A phenylalanine on a strand of the target meets a leucine, a valine and another phenylalanine from the starting binder. The target is a CENP-V/GFA domain-containing protein from Acinetobacter, possibly just one domain of it, and the binder is an 89-residue minibinder. Everything said here about binding, structures and outcomes alike, comes from computational prediction rather than measurement.

Target sequence: MRANQQKIQFTGACLCGAISFQFHLTKIKMMYRCYCSLCRKQSGAASNASTFVQTESFQWQHGQSLIQTYIKDTGFNSSFCRQCGSPVPNALTINPKVMWIPLGLIQEDFSPEAELNFCVNSKASWAETHQKLSEFDELPNMIELTHYFEINQ

Starting binder: GVREELRRDIRDAKIVIDVLREREYPQDAISMFEPILELMELYDADPEIEDEDIELIGDVFIHFRGMLYLQLKAEGKEDIIEEIERRIQ

Modelled complex:
């Protein structure tokens, strides 16, 4: 007997919008960050920020033919939009019943209940800072920014 | 059942971590499995966790064990794989 059938649709798209997808869950319960050097290089940040879903709950909408995959000889792979470079979902190579989803592509707002943190021993020293100075609701103009970075005007 | 498979995966994840530590394999590999094991143990302790979530974390574990094995083969360290598989039996 099934007590709750209220799966909702989540949608996502790459930066240029040409690749899009959807998946269906009750909610996104778990996310994770991986701080290993490969994940830092793939994301260009201190970590990825991702989740996993069952492949059967996932569907491509548009642009699957634009997906390009880089594979290291150690088996690490990275799928991305060849037009804009955004990392995009991929089925896990060893167990393709699982889809990897980068959270930044998801269009709906959501709040995961918890997060796992992988490879924290590889965390970059700049991943956390000791002091948070000013906060801006929007991007300030270039003149304001030059003061923070000691850039000549 | 789903929970019997979960308990088997917990046992297997502990074996993977133990062998990697004993062989002084790099910490990053161990740091991939420790959070997975922690989540599997939380799910085992909570009877309200849905079967689909249990199946998902088990499938994630299977994937990363396979990635470890590919890495070990590329490094010529099949002896580590053999020890893990010996203990899993």
């Amino acid at each position: 007997m099934r007590a709750n059938q209220q799966k909702i649709q989540f949608t996502g798209a790459c930066l240029c919008g040409a690749i899009s997808f959807q998946f269906h869950l009750t909610k996104i319960k778990m996310m994770y960050r991986c701080y290993c050097s490969l994940c830092r290089k793939q994301s260009g940040a201190a970590s990825n920020a991702s989740t996993f879903v069952q492949t059967e709950s996932f569907q491509w909408q548009h642009g699957q033919s634009l997906i390009q995959t880089y594979i290291k000889d150690t088996g690490f792979n990275s799928s991305f939009c060849r037009q804009c470079g955004s990392p995009v979902p991929n089925a896990l190579t060893i167990n393709p019943k699982v889809m990897w989803i980068p959270l930044g592509l998801i269009q709906e707002d959501f709040s995961p209940e918890a997060e796992l943190n992988f490879c924290v021993n590889s965390k970059a020293s700049w991943a956390e800072t000791h002091q948070k100075l000013s906060e801006f609701d929007e991007l300030p103009n270039m003149i304001e920014l030059t003061h923070y970075f000691e850039i000549n005007q | 059942g789903v929970r019997e498979e979960l308990r088997r995966d917990i046992r297997d994840a502990k074996i993977v971590i133990d062998v990697l530590r004993e062989r002084e394999y790099p910490q990053d590999a161990i740091s991939m499995f420790e959070p997975i094991l922690e989540l599997m143990e939380l799910y085992d302790a909570d009877p309200e966790i849905e079967d689909e979530d249990i199946e998902l974390i088990g499938d994630v574990f299977i994937h990363f064990r396979g990635m470890l094995y590919l890495q070990l083969k590329a490094e010529g360290k099949e002896d580590i794989i053999e020890e893990i598989e010996r203990r899993i039996q």

That central residue is the target's F52. The binder's helix 3 lies across it and reaches the loop holding target L92, I94 and N95, while helix 2 covers the target's stretch from L116 to S122. Each step makes one or two swaps in the template, the best design so far, and is judged against it.

## Step 1: positions 27 and 35

The binder's helix 2 takes two swaps, Q to L at position 27 and P to Q at position 35. Q27 rests against target N121, and P35 against target L116 and F118.

Predicted affinity is essentially unchanged, and the starting design remains the template. L27 only grazes target N121. Q35 hydrogen-bonds to the backbone of target N117, and binder D28 gains hydrogen bonds to target N121, but binder H63 loses its bond to the target's I94 backbone. Gains and losses may cancel.

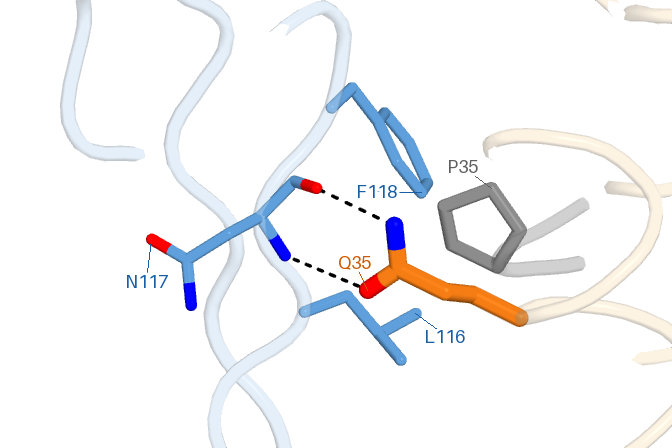
P to Q at position 35, with the old side chain in gray, the new one in orange and target L116, N117 and F118 in blue. Here and below, any dashes link polar atoms that lie close in one sampled model; the description keeps to bonds found in a majority of the models.

## Step 2: positions 35 and 56

This step pairs P to Y at position 35 with L to Y at position 56. The proline contacts target L116 and F118, while the leucine, on helix 3, sits against target F52, V53 and V98.

The predicted loss is large, and both swaps are dropped. No reliable binding arrangement emerges. Tyrosine is much bulkier than either original residue, so crowding is plausible at either position.

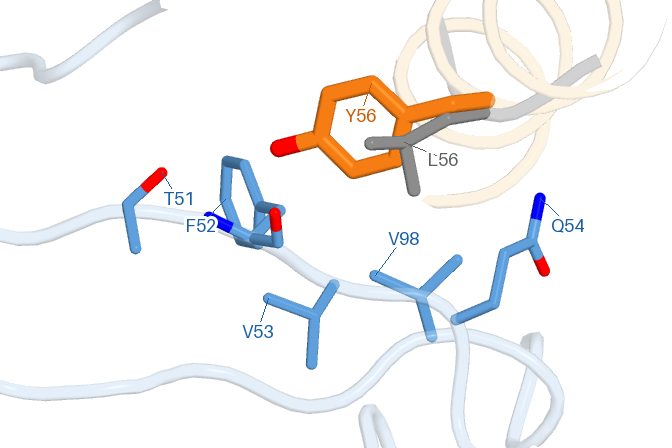
L to Y at position 56, overlaid on the template's pose, with target F52, V53, Q54 and V98.

## Step 3: positions 35 and 48

The swaps are P to Q at position 35 and E to Y at position 48. P35 lies on target L116 and F118, and E48, in a binder loop, has no lasting contact with the target.

Predicted affinity is higher, and both swaps enter the template. Q35 leans on target N117 and hydrogen-bonds to its backbone, which proline cannot do. Binder D28 again bonds to target N121 and contacts C119, while Y48 merely brushes target R2. The glutamine offers the clearer chemical explanation, but it brought no net predicted gain in step 1, so the credit cannot be assigned here.

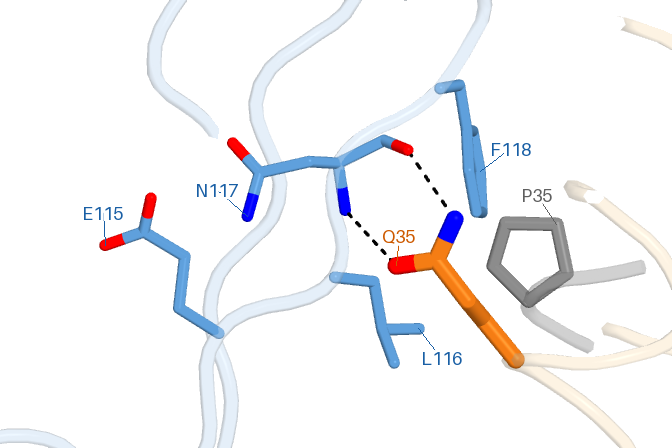
P to Q at position 35, beside target E115, L116, N117 and F118.

## Step 4: positions 35 and 43

Helix 2 receives Q to N at position 35 and Y to V at position 43. Q35 holds the backbone of target N117, and Y43 lightly touches target K29 and M30.

Predicted affinity falls sharply, so the template stands. The variant cannot be placed on the target with confidence. Asparagine keeps the amide but is a carbon shorter and may not reach the backbone. Valine, a poor helix former, could also unsettle the binder.

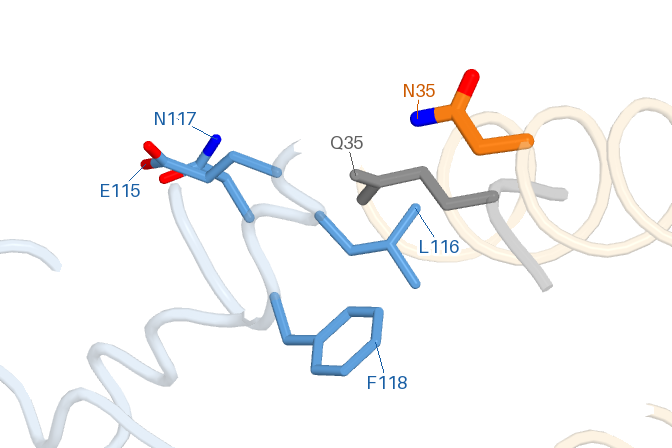
Q to N at position 35, with target E115 through F118.

## Step 5: position 50

The only swap is E to A at position 50, a binder loop residue that hydrogen-bonds to target T26.

The prediction hardly moves, and E50 stays. Alanine makes no persistent contact, and the salt bridge from binder D53 to target K29 also disappears. These polar links seem to add little, perhaps because water can satisfy the same groups.

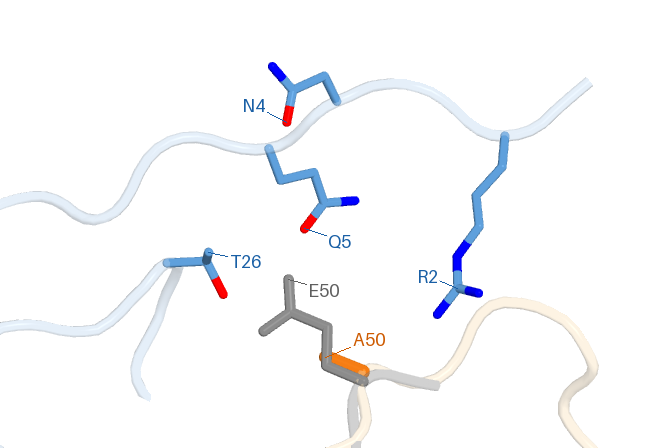
E to A at position 50, near target R2, N4, Q5 and T26.

## Step 6: positions 62 and 63

On helix 3, I to L at position 62 accompanies H to D at position 63. I62 skims target I94 and N95, and H63 lies against target L92 and I94.

The result is a predicted loss, and neither swap is kept. L62 touches as lightly as isoleucine does. D63 retains the histidine's partners, adds target N95, and hydrogen-bonds to the backbone of I94 and N95. The contacts therefore do not explain the loss. One possibility is that a carboxylate pays too much for shedding water beside these hydrophobic residues.

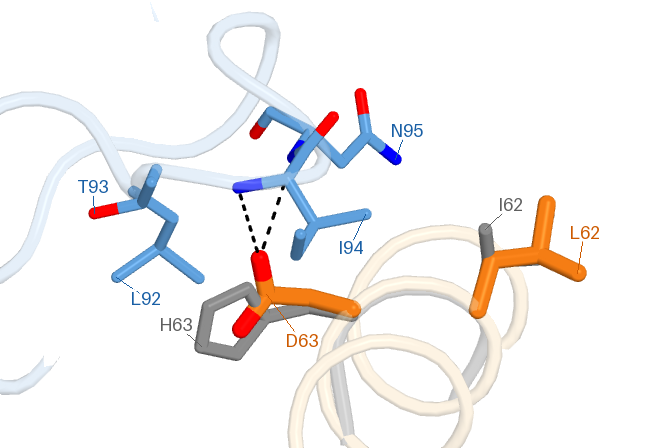
H to D at position 63 and I to L at position 62, beside target L92, T93, I94 and N95.

## Step 7: position 56

L to F at position 56 is tried alone. The leucine nestles among target F52, V53, Q54 and V98.

Predicted affinity is far lower, and the leucine stays. The binder shifts on the target, and F56 now meets target M30, M31, T51, F52 and L116. Over on helix 2, D28 loses its hold on target C119 and N121. The ring apparently does not fit the leucine's space, so a swap that preserves hydrophobicity still disturbs distant contacts.

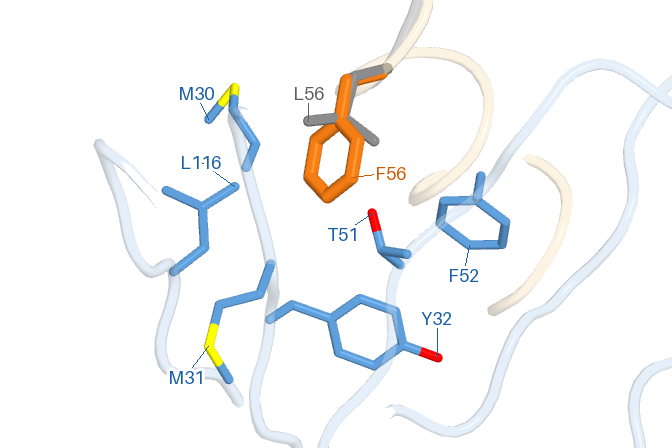
L to F at position 56, with the old binder overlaid on the variant's pose and target M30, M31, T51, F52 and L116 nearby.

## Step 8: positions 62 and 64

Next come I to F at position 62 and F to E at position 64. I62 is in faint contact with target I94 and N95, whereas F64 presses against target F52 and F118.

A large predicted loss follows, and the template is unchanged. No dependable model of the complex results. Replacing a ring with a charge beside the target's phenylalanines is the likelier cause, though F62 may contribute.

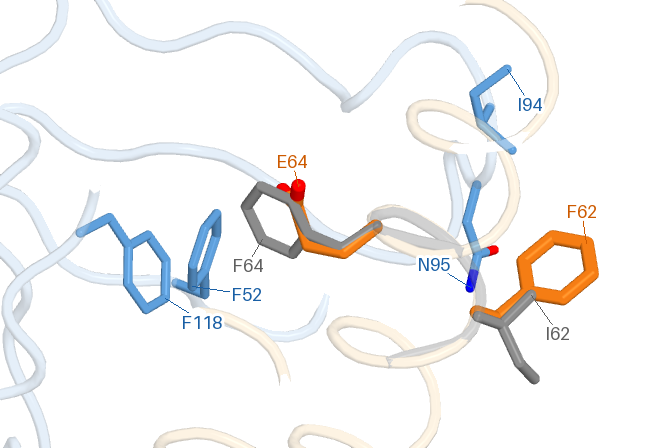
I to F at position 62 and F to E at position 64, overlaid on the template's pose, with target F52, I94, N95 and F118.

## Step 9: position 42

The swap is L to R at position 42, on helix 2, where the leucine has no consistent target contact.

This brings a predicted gain, and R42 joins the template. The arginine just reaches target E113 and A114, and binder D59 picks up contact with target V98. No salt bridge appears, so the contacts explain little. A positive charge near the target's glutamate may help at a distance, and arginine may suit the interface's edge better than leucine.

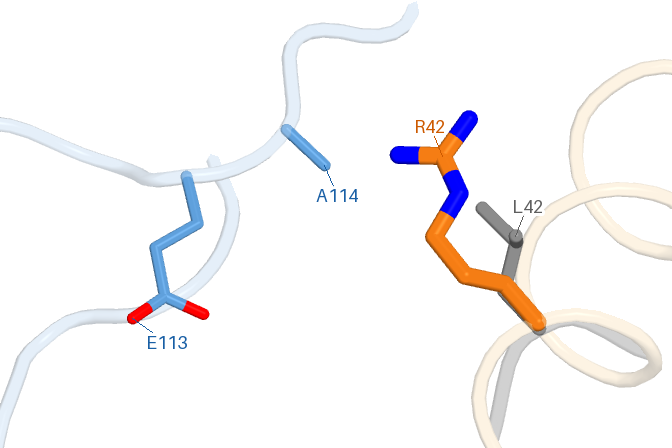
L to R at position 42, with target E113 and A114.

## Step 10: positions 59 and 60

Neighbours on helix 3 change together, D to N at position 59 and V to N at position 60. D59 hydrogen-bonds to target Q54 and N95 and touches V98, while V60 rests on target F52.

Predicted affinity drops steeply, and both swaps are discarded. The binder finds no convincing placement. N60 would put a polar amide against the aromatic ring, and N59 would alter the hydrogen bonding beside it. Either could be responsible.

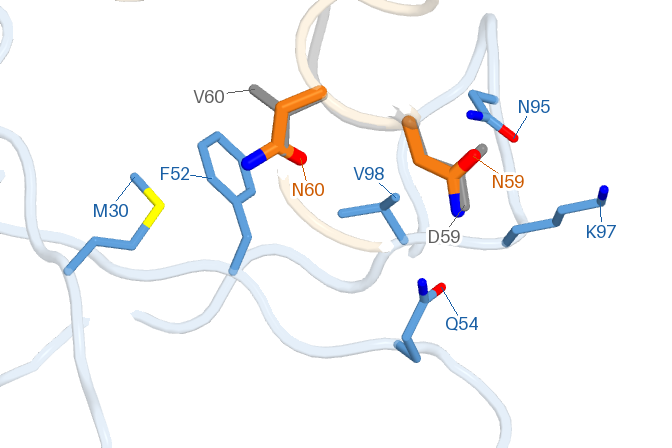
D to N at position 59 and V to N at position 60, overlaid on the template's pose, with target F52, Q54, N95 and V98.

## Step 11: positions 53 and 74

Helix 3 takes D to Y at position 53 and A to K at position 74. D53 forms a salt bridge with target K29, and A74 makes no regular contact.

Predicted affinity rises, and both swaps are carried forward. Y53 lies along target K29 and hydrogen-bonds to the backbone of target T26 and K27, while binder K74 barely reaches target T74. A ring against the lysine's carbon chain, with a hydroxyl anchored on the backbone, plausibly outweighs the salt bridge. The tyrosine's share is not isolated, however.

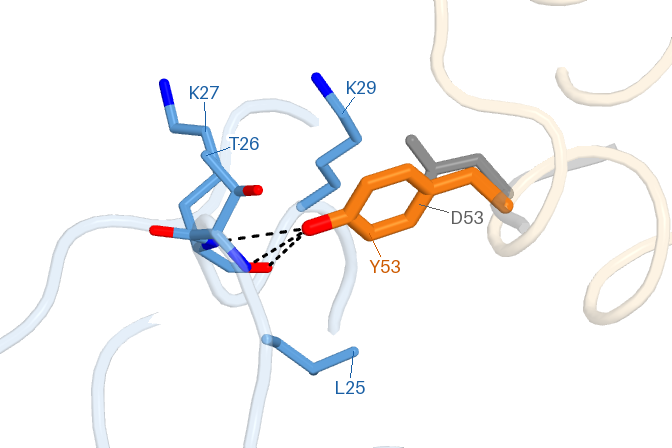
D to Y at position 53, beside target L25, T26, K27 and K29.

## Step 12: position 35

Q to P at position 35 restores the starting residue. In the template, the glutamine contacts target L116 and F118 and bonds to the N117 backbone.

Predicted affinity is lower, so Q35 stays. Proline still lies on target L116 and F118, but the backbone bond is gone, as are binder D28's links to target C119 and N121. This single swap shows that glutamine contributes in this template, probably both through its own hydrogen bond and by seating helix 2 so that D28 can engage.

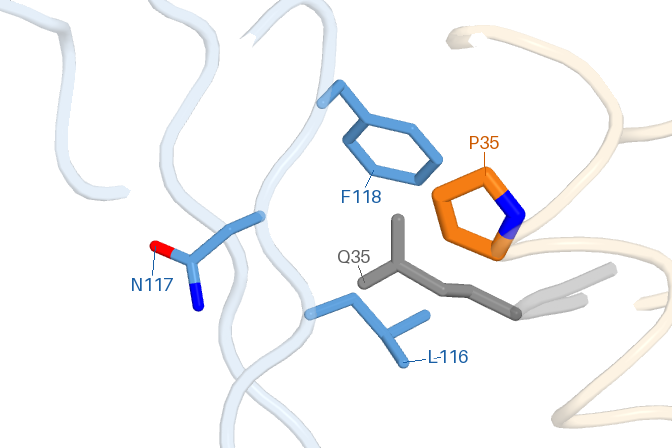
Q to P at position 35, with target L116, N117 and F118.

## Step 13: position 55

This step tries E to Y at position 55. The binder's glutamate sits close to the like-charged target E56.

The outcome is a predicted loss, and E55 is retained. Tyrosine removes the apparent repulsion but only grazes target Q54. The contacts offer no clear reason for the decline, though a large ring with so little to rest on may be a poor fit.

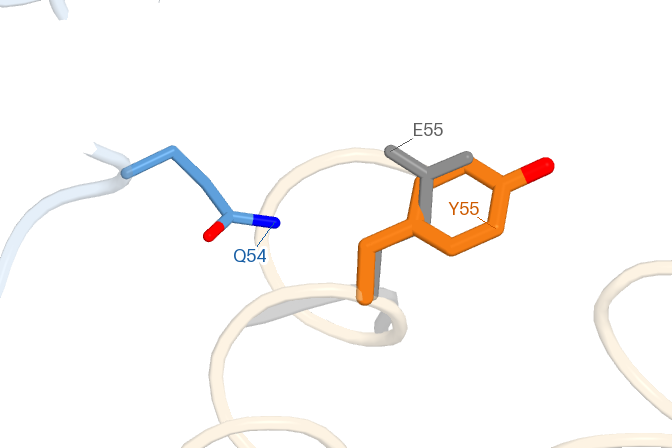
E to Y at position 55, next to target Q54.

## Step 14: positions 53 and 74

The swaps are Y to L at position 53 and K to S at position 74. Y53 engages target K29 and the backbone of T26 and K27, and K74 brushes target T74.

Predicted affinity is much lower, and the template holds. L53 keeps the contact with target K29 but has no hydroxyl for the backbone. S74 is out of steady reach, and binder Q35 loses contact with target L116. This supports a role for the tyrosine's hydrogen bonds, although both positions again change together.

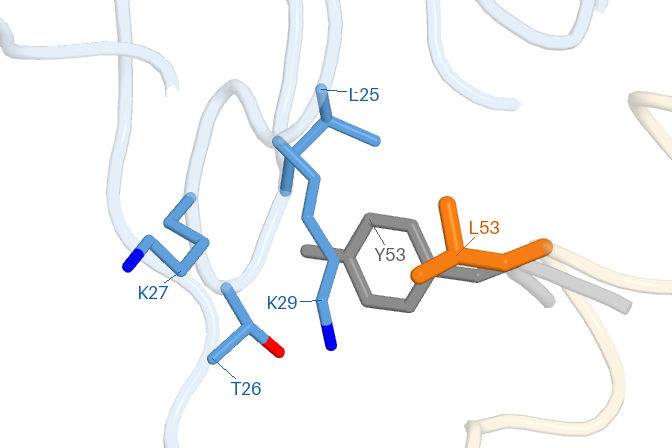
Y to L at position 53, with target L25, T26, K27 and K29.

## Step 15: positions 56 and 62

L to Y at position 56 is combined with I to Y at position 62. L56 fits against target F52, V53, Q54 and V98, and I62 skims target I94 and N95.

The pair gives a heavy predicted loss and is set aside. No trustworthy arrangement is found. Given step 7, an oversized ring at position 56 could be enough, leaving the effect of Y62 unknown.

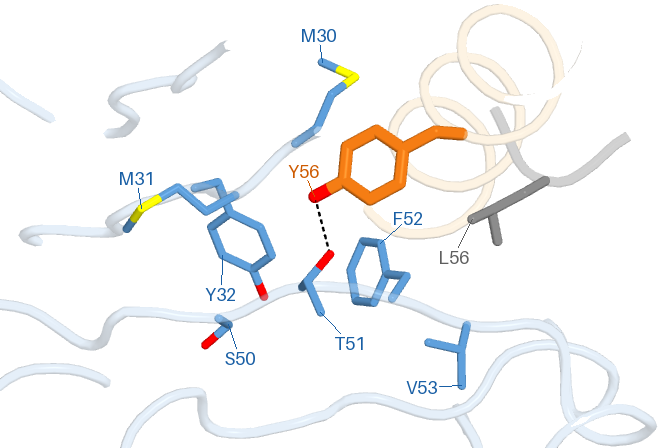
L to Y at position 56, with target M30, M31, Y32, S50, T51, F52 and V53.

## Step 16: positions 52 and 55

The binder takes E to D at position 52 and E to L at position 55. E52 makes a salt bridge with target K7, and E55 lies near target E56.

Predicted affinity stays level, and the template is kept. The shorter D52 still pairs with target K7, and L55 lightly touches target Q54. Removing the charge at position 55 again yields no predicted gain, which suggests that the repulsion is minor. Unless D52 masks an effect, leucine is tolerated where tyrosine is not.

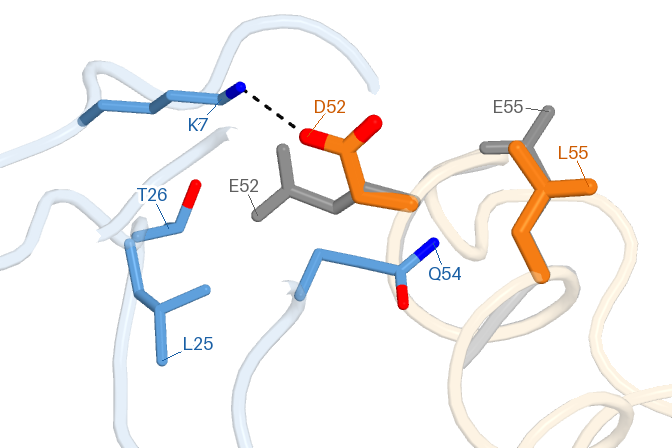
E to D at position 52 and E to L at position 55, with target K7, L25, T26 and Q54.

## Step 17: positions 35 and 56

This step joins Q to N at position 35 with L to F at position 56. Q35 engages target L116, N117 and F118, and L56 sits among target F52, V53, Q54 and V98.

Predicted affinity is far lower, and neither swap survives. The binder's placement is unresolved. F56 alone causes a large predicted loss in step 7, so this says little about asparagine, except that it offers no rescue.

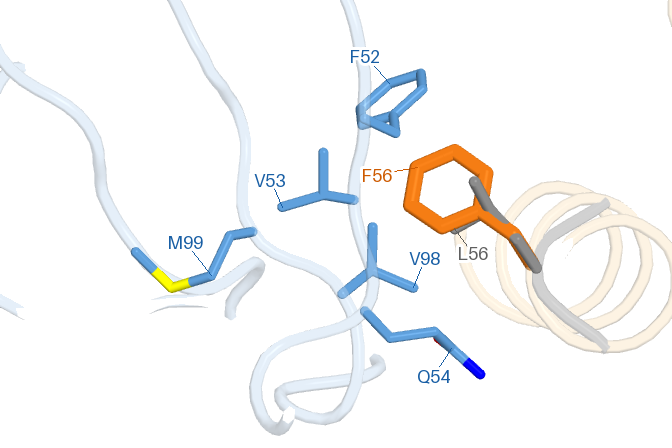
L to F at position 56, overlaid on the template's pose, with target F52, V53, Q54 and V98.

## Step 18: positions 59 and 62

The swaps are D to P at position 59 and I to N at position 62. D59 hydrogen-bonds to target Q54 and, through its backbone, to target N95. I62 grazes target I94 and N95.

There is a large predicted loss, and the template stands. P59 makes only faint contact with target N95 and V98, without the hydrogen bonds, and N62 just touches target I94. Proline may also distort helix 3, though the asparagine could share the blame.

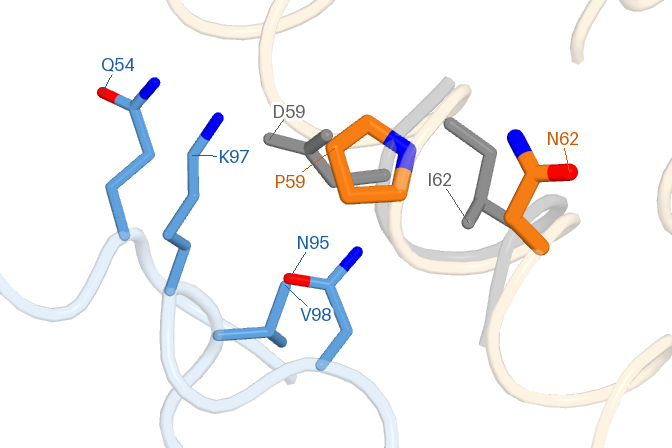
D to P at position 59 and I to N at position 62, with target Q54, N95, K97 and V98.

## What this target wants

The best design is the template from step 11, carrying Q35, R42, Y48, Y53 and K74. Its predicted affinity is far higher than the starting binder's, and its interface is modelled with confidence.

Final binder: GVREELRRDIRDAKIVIDVLREREYPQDAISMFEQILELMERYDADPYIEDEYIELIGDVFIHFRGMLYLQLKKEGKEDIIEEIERRIQ

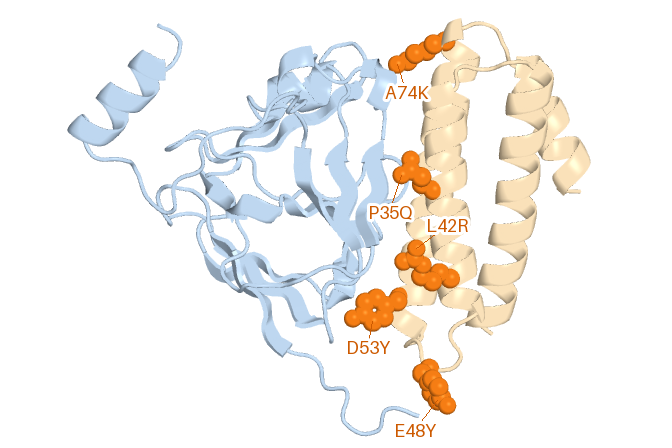
The final complex, with the target in pale blue, the binder in pale orange and side chains that differ from the start as orange spheres.

The predictions favor a closely fitted hydrophobic centre, with binder L56, V60 and F64 around target F52. Binder M32, I36 and F64 cover target F118, and H63, M67 and L70 cover target I94. Position 56 prefers leucine to an aromatic ring, while the evidence for keeping 60 and 64 nonpolar comes from paired swaps.

Around that centre, the predictions favor side chains long enough to bond to the target's backbone: glutamine at 35 for target N117 and, less certainly, tyrosine at 53 for target T26 and K27. Binder D28 and D59 add hydrogen bonds, and arginine at 42 helps from the edge. Binder Y48, which rests on target M1 in the final model, and K74 are never tested alone.

The swaps to avoid on these predictions are rings at 56, tyrosine at 55 and proline at 35. Polar residues at 60 or 64, aspartate at 63, asparagine at 35 and replacements for D59 are also suspect, though each fares poorly only alongside another swap.